Design review: a minibinder for a Leptospira exonuclease domain-containing protein

Target, an exonuclease domain-containing protein from Leptospira: MKEGLQIVFLDLETTGLDVFRDRIVEIGMIALFWDGWVWRISKIFTSLVNPEMPIPLPATKIHGITDAMVENAPTLSKIQDRIKNTISDLPLCGYNIINFDIPLLKNEFARIGSLCPFPSQEIIDPYRIFRKRESGKHDLKSAVRFYAHIEPKIVHRAIYDCIGAIRVFKGQLFLYDEFNQANDPIQAMVDDSGVLFQS

Starting binder: MSLEEKLEKLKEKMEKVQEKLFEDFRKDKRKLKEELEKAKSPEEKRKLRKKLFEAEEEFFELQESLYRKFEKKEAKIEKKEEEKQ

Backbone model:
Amino acid sequence: MKEGLQIVFLDLETTGLDVFRDRIVEIGMIALFWDGWVWRISKIFTSLVNPEMPIPLPATKIHGITDAMVENAPTLSKIQDRIKNTISDLPLCGYNIINFDIPLLKNEFARIGSLCPFPSQEIIDPYRIFRKRESGKHDLKSAVRFYAHIEPKIVHRAIYDCIGAIRVFKGQLFLYDEFNQANDPIQAMVDDSGVLFQS
Amino acid sequence: MSLEEKLEKLKEKMEKVQEKLFEDFRKDKRKLKEELEKAKSPEEKRKLRKKLFEAEEEFFELQESLYRKFEKKEAKIEKKEEEKQ
Repeated sequence: MKEGLQIVFLDLETTGLDVFRDRIVEIGMIALFWDGWVWRISKIFTSLVNPEMPIPLPATKIHGITDAMVENAPTLSKIQDRIKNTISDLPLCGYNIINFDIPLLKNEFARIGSLCPFPSQEIIDPYRIFRKRESGKHDLKSAVRFYAHIEPKIVHRAIYDCIGAIRVFKGQLFLYDEFNQANDPIQAMVDDSGVLFQS
Repeated sequence: MSLEEKLEKLKEKMEKVQEKLFEDFRKDKRKLKEELEKAKSPEEKRKLRKKLFEAEEEFFELQESLYRKFEKKEAKIEKKEEEKQ
């Protein structure tokens, strides 16, 4: 890997699973920097978000975020610049972000009259890599167990799911020779994320 | 001392602690990579690669913990300054 490489890990908690109608209630982002020897955490950004609508009980049962918790949290409009500046034009990584977090964030920015700055070419999605290469359950908890050999302690909160995605990413880089022996391991993982093979 | 000066001093302290931890881990990782390079059997190589991976996961956990600790200190400084105003 080239020294100075940065990747932003992203996870959202939401009012539901409909990327066109549901809204963000929590965002977590961790930027990693490769210094030539180790991955360094260069930035953590996390915030509860006031979705400006009630949170359905089924969503709260999953992530534990209530209307009371977000009542005084910033709206998406208030934090949009912090999100844009953190993402910048850097590669994005996250668990199932191609089908969920990216389209939801894009639609949320459209709702507030803004453009979400997405990297047009560099997305790594460990869910798609995992589904292509390994059988069994492919939820994030199962992926962390499989790749990192760790029992996840906290799930369904944005920053902890970002950490889970980081562990899966590093485990995939470690496990697959196609990545760890490539001239450009990150590009290899980007390429592998971009094509969904039918299961 | 101003809020900005307090936050800058905290940032400098965090950076010093981080660099020490990174330098210490870099030495440990170099040592393990040298052992891996000298390993003669596939089984020994797999064991050393696993050991290296686990050490990197433990170090990542330490990094995250340190970052959260300094975020908490930063928030305390900001809250105390807000309460004075």

All structures and outcomes described here were predicted by computation, and none was measured.

The first mutation, R26E, was expected to weaken the complex greatly. The binder's R26, in helix 1, had rested against target W37, and the mutant could not be placed on the target with confidence. A new negative charge near target D35 may have been unwelcome, but there was no reliable structure to confirm that.

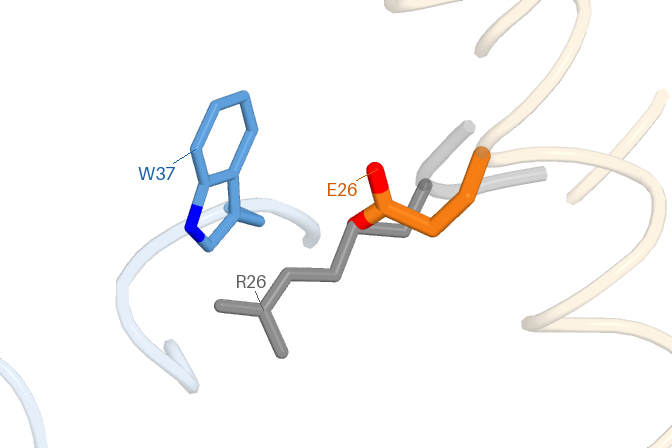
R26E near target W37, with the mutant laid onto the parent's pose, the old side chain in gray, the new one in orange and target residues in blue. In every panel, a dashed line is a polar contact in that particular model; a bond that most other predictions lack is treated as absent in the text.

The F53H mutant's predicted grip was far looser than the parent's. In helix 2, F53 had packed against target A148, G171 and F174. Histidine offered only a hydrogen bond to the A148 backbone, and the binder's R49 also lost its hold on F174. This patch appeared to prefer a nonpolar ring to a polar one.

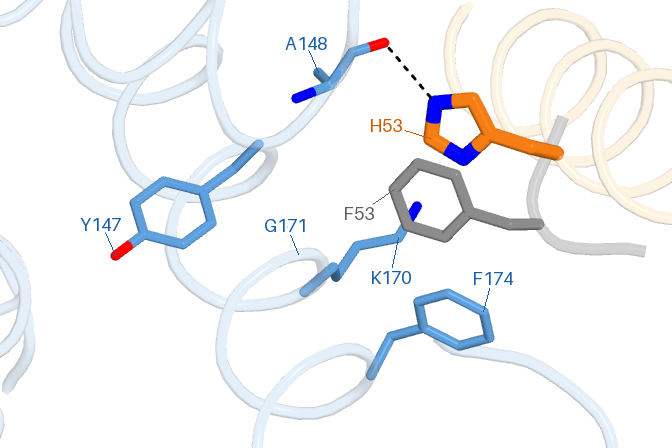
F53H with target A148, G171 and F174.

A mutant combining R26M, R30K, F53I and Y67W was predicted to bind much less tightly than the parent. It altered both arginines lying against target W37, the ring on F174, and the tyrosine that packed along the target's I41 to I44 strand. No dependable pose emerged, so the loss could not be traced to any one mutation.

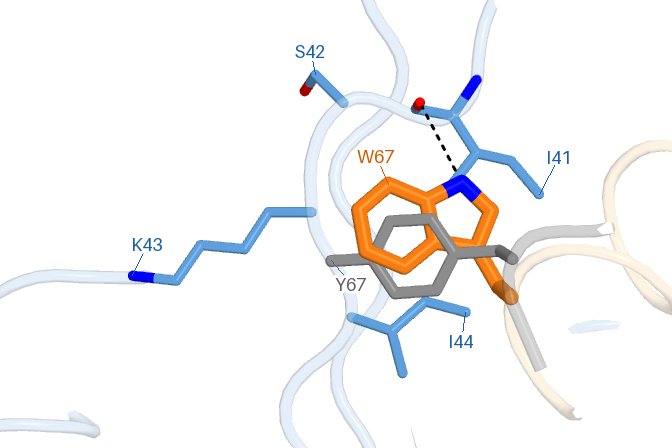
Y67W with target I41, S42, K43 and I44.

For F22D, the computed binding outlook was strongly negative. F22 in helix 1 had packed on target V38 and R40. Aspartate formed a salt bridge with R40 but left V38, while the binder's E19 lost its own bridge to R40 and contacts made by R49 and Y67 slipped. The new charge pair may simply have displaced an existing one, at the cost of nonpolar cover.

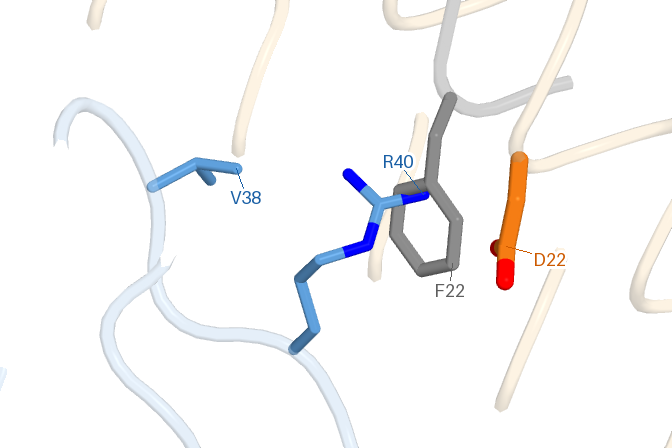
F22D with target V38 and R40.

E57A left predicted complex formation essentially unaffected. Alanine gave up the salt bridges from this helix 2 position to target R167 and K170, and the binder's E19 bridge to R40 and Y67 contact with K43 also disappeared. These charge pairs seemed to contribute little, perhaps because water competes well for such groups. The parent was kept.

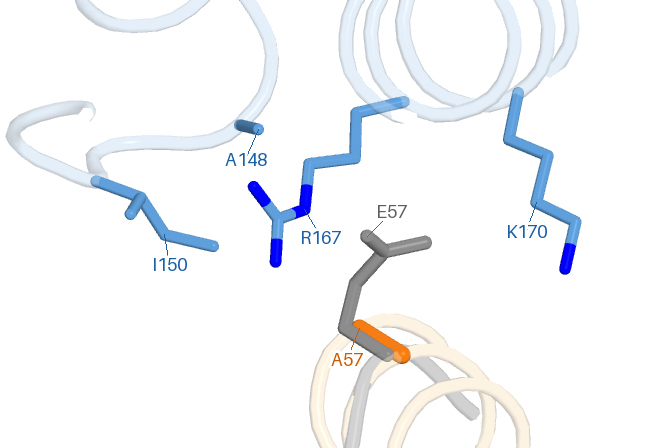
E57A with target R167 and K170.

With F22Y, E57K, Q63R and R68Y together, the modelled complex weakened sharply and had no trustworthy pose. E57K put a positive charge where the binder had faced target R167 and K170, and Q63R replaced an amide bonded to the backbone of target W39 and I41. Either could have hurt, as could the tyrosines at positions that had touched V38, R40 and Y160.

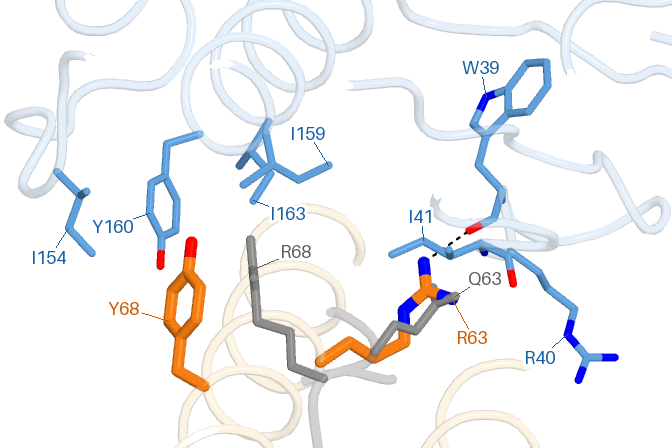
Q63R and R68Y with target W39, R40, I41 and Y160.

K50F was expected to strengthen the complex. The lysine in helix 2 had only grazed target F174, whereas phenylalanine packed against both F174 and H149. The likely benefit was added aromatic contact beside the patch already held by the binder's F53. This mutant became the parent.

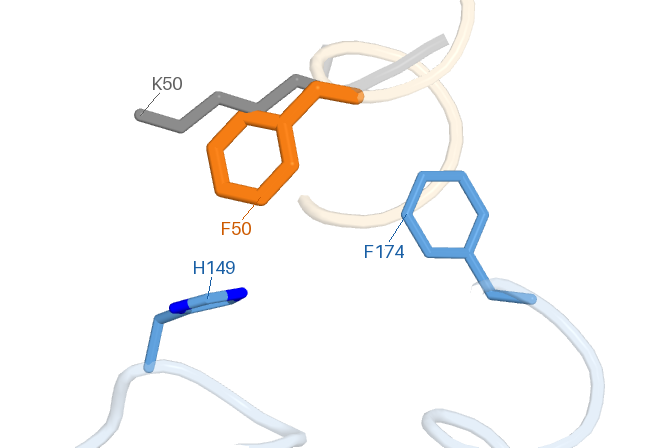
K50F with target H149 and F174.

The mutant carrying R26K, E64I, Y67W and R68F had a tighter predicted grip than the parent. K26 stayed on target W37 and gained a salt bridge to D35, despite sitting near the like charge of R40. I64 met target I41 and I163 as glutamate had, but with a better-matched nonpolar side chain. W67 packed on I44 without the tyrosine's backbone hydrogen bond, and F68 only brushed Y160. The binder's F60 also reached I163, while F22 left V38. A more hydrophobic helix 2 plausibly helped, though no mutation was isolated, and all four were carried forward.

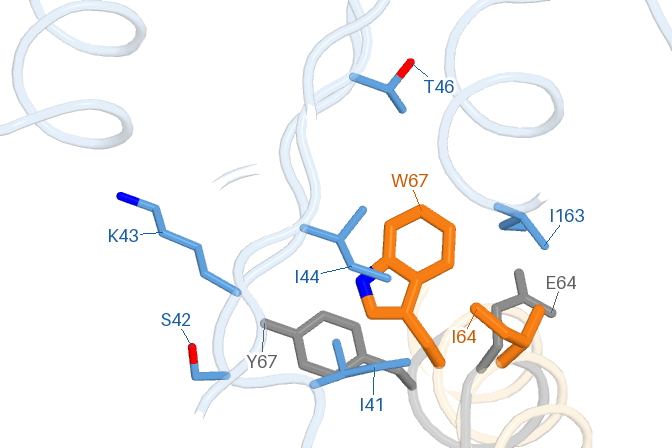
Y67W and E64I with target I41, I44 and I163.

The combination of K26R, K29W, R49Y and Q63I was predicted to bind far less tightly than the parent. R26 kept the bridge to target D35 but left W37. W29, Y49 and I63 all still packed against the target, yet the hydrogen bonds their predecessors had made to the backbone of W37, F174, W39 and I41 were gone. A new bridge from the binder's E56 to K170 did not make up for the changes. Those backbone bonds may have held the helices in register.

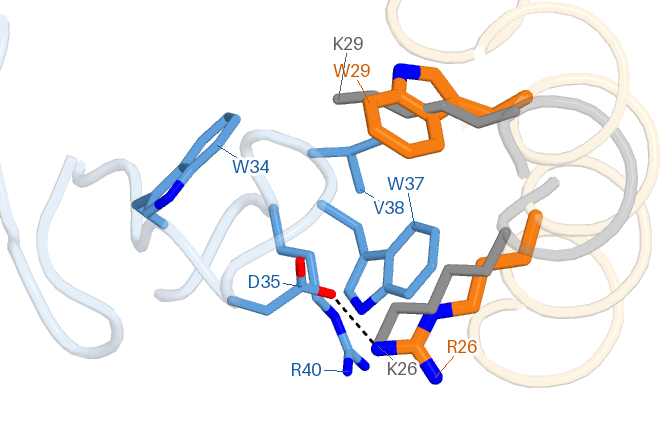
K26R and K29W with target D35, W37 and V38.

For F22V, E34D, E57N and E71M together, the computed outlook was positive. The smaller V22 still packed on target R40, and N57 exchanged contacts with I150 and R167 for a hydrogen bond to K170. M71 reached target I44, adding nonpolar contact where glutamate had made no steady one, while position 34 remained unengaged. The binder's Q18 also gained a bond to the I41 backbone, and K26 reached V38. The credit could not be divided, and the whole set passed into the new parent.

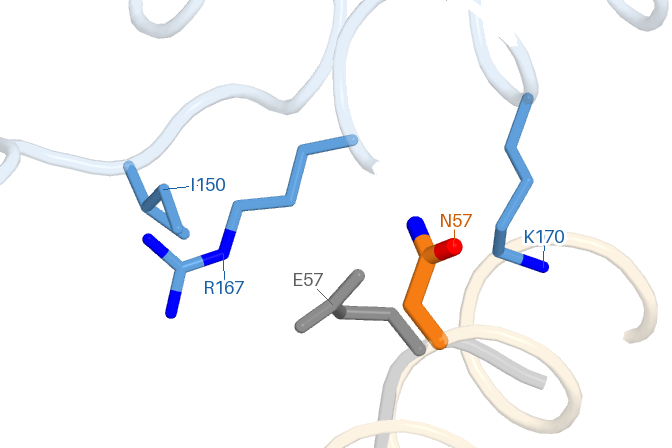
E57N with target I150, R167 and K170.

E61Q made little difference to predicted complex formation. In helix 2, a salt bridge to target R167 became a hydrogen bond to the same residue. The binder's F60 gained contact with R167, and N57 lost its bond to K170. A neutral polar partner apparently served R167 about as well as an acid, and the parent stayed unchanged.

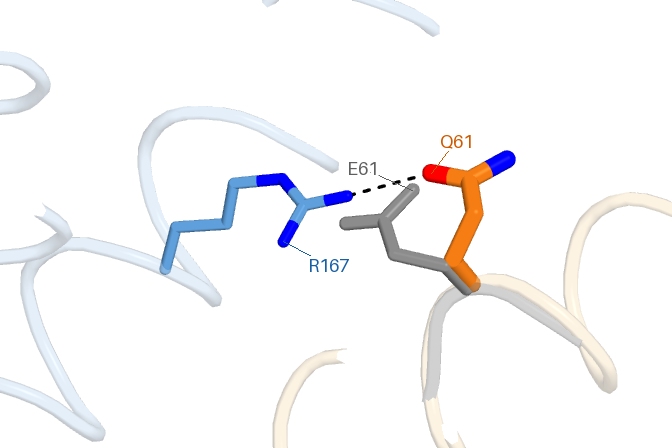
E61Q with target R167.

With Q18N, V22F, W67Y and E78R, the modelled complex weakened. The shorter N18 lost the bond to the target's I41 backbone. Y67 touched only I44, whereas tryptophan in this parent had spread across I41, S42, K43 and I44. F22 regained V38, and position 78 made no steady contact either way. The binder's F60 and Q63 also lost packing, so thinner coverage of the strand and nearby I163 was a plausible cause.

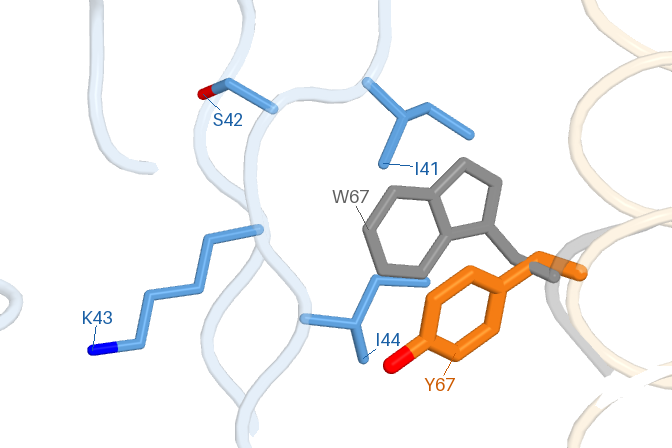
W67Y with target I41, S42, K43 and I44.

V22K, F50Q, F53L and E56D were together expected to weaken the complex. K22 formed a bridge to target D35 but lay near positively charged R40, and D56 paired with K170. L53 still packed on G171 and F174, while Q50 left F174 and scarcely reached H149. The binder's R49 lost its backbone bond to F174 as well. New salt bridges did not appear to offset the removal of aromatic rings from this patch.

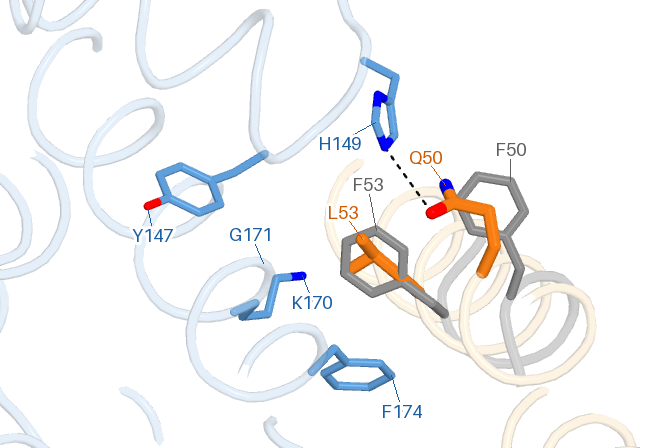
F53L and F50Q with target H149, K170, G171 and F174.

The Q18M mutant's predicted grip was about the same as the parent's. Methionine in helix 1 lost the hydrogen bond to the target's I41 backbone and found no steady replacement. That bond therefore seemed dispensable, making its loss a less likely explanation for the earlier mutant containing Q18N. The parent retained Q18.

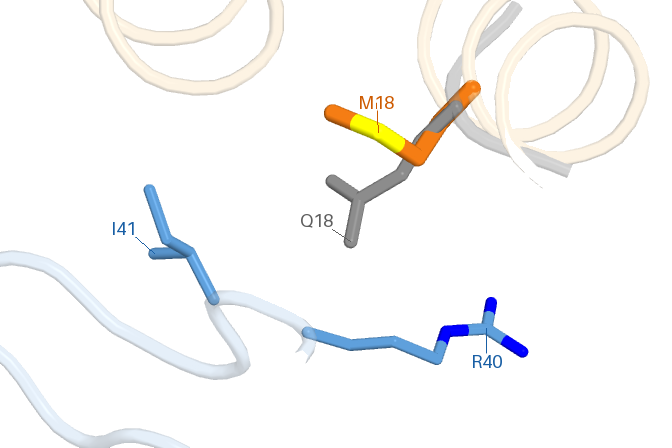
Q18M with target R40 and I41.

A mutant with V22Y, F50D, F53G and F60I was predicted to bind less tightly than the parent. Y22 stayed on target R40, but D50 and G53 made no steady target contacts. F60 had sat against target I41, I163 and I166, and the smaller isoleucine only skimmed that surface. The binder's Q18, R49 and N57 lost hydrogen bonds, although W67 gained one. Stripping bulk from both hydrophobic patches probably accounted for the decline.

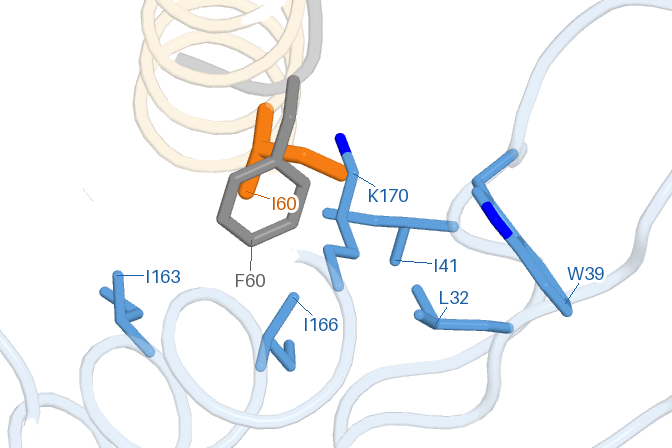
F60I with target W39, I41, I163 and I166.

For Q18L, K29Q, F53N and F60W, the computed binding outlook was negative. L18 disengaged, Q29 lost the lysine's backbone bond and most of its contact with target W37, and N53 kept F174 but not G171. W60 spread onto target L32, W39 and K170, keeping I41 and I166 but leaving I163, and the binder's F50 came off H149. Any benefit from the larger ring could have been hidden by the accompanying losses.

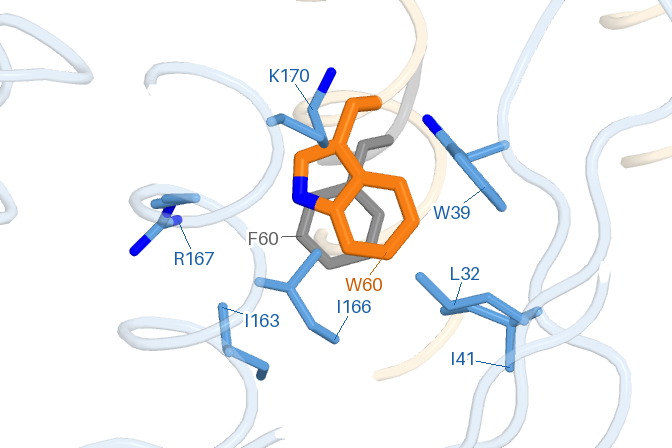
F60W with target L32, W39, I41, I163, I166 and K170.

E56Q left predicted complex formation much as it was. The helix 2 glutamate had been only marginally in contact with target K170, and the glutamine mutant made a hydrogen bond to it involving the backbone. Adjusting this polar contact seemed to matter little, and the mutation was not adopted.

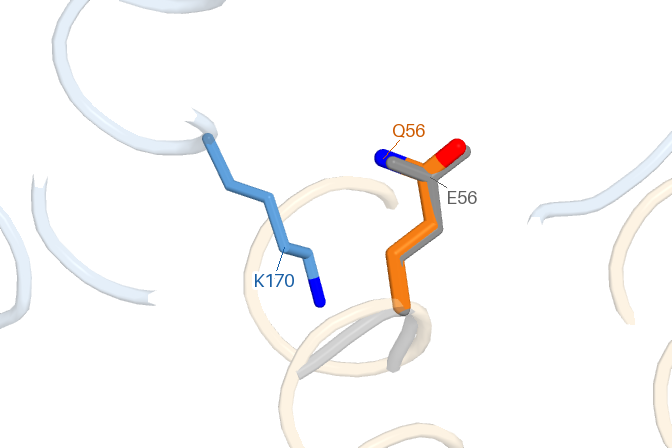
E56Q with target K170.

The best design carried F22V, R26K, E34D, K50F, E57N, E64I, Y67W, R68F and E71M. It was predicted to bind far better than the starting binder, with a confidently modelled interface.

Final binder: MSLEEKLEKLKEKMEKVQEKLVEDFKKDKRKLKDELEKAKSPEEKRKLRFKLFEAENEFFELQISLWFKFMKKEAKIEKKEEEKQ

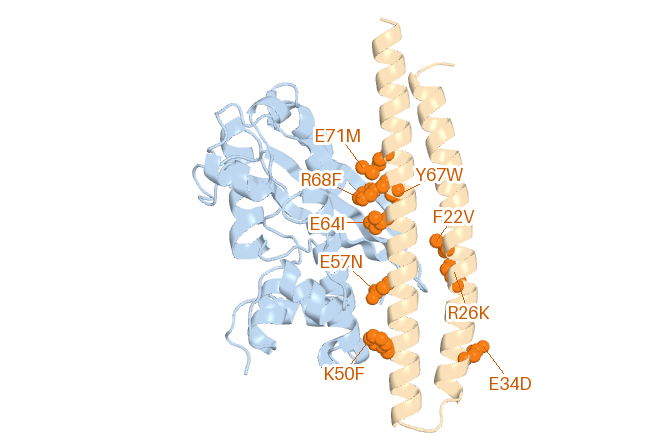
The whole final complex, with the target in pale blue, the binder in pale orange and side chains that differ from the start as orange spheres.

The predictions favored a binder whose helix 2 covered two hydrophobic patches. At target H149, G171 and F174, they favored phenylalanine at binder positions 50 and 53, each supported by a single mutation. Every mutant that replaced F53 fared worse. Around target I41, I44, I159, Y160, I163 and I166, they favored large nonpolar side chains: F60, I64, W67, F68 and M71, although these were only ever changed in groups. On helix 1, the preferred arrangement put a small nonpolar residue at 22 against target R40 and a lysine at 26 against D35 and W37.

The predictions also favored keeping binder K29, R49 and Q63, long polar side chains at positions that bonded to the target backbone, though none was tested alone. Positions 18, 56, 57 and 61 each tolerated an uncharged replacement, and extra salt bridges did not rescue lost packing. The changes to avoid were acids at 22 or 26, small or polar residues in place of the helix 2 phenylalanines, and wholesale exchange of backbone hydrogen bonds for hydrophobic bulk.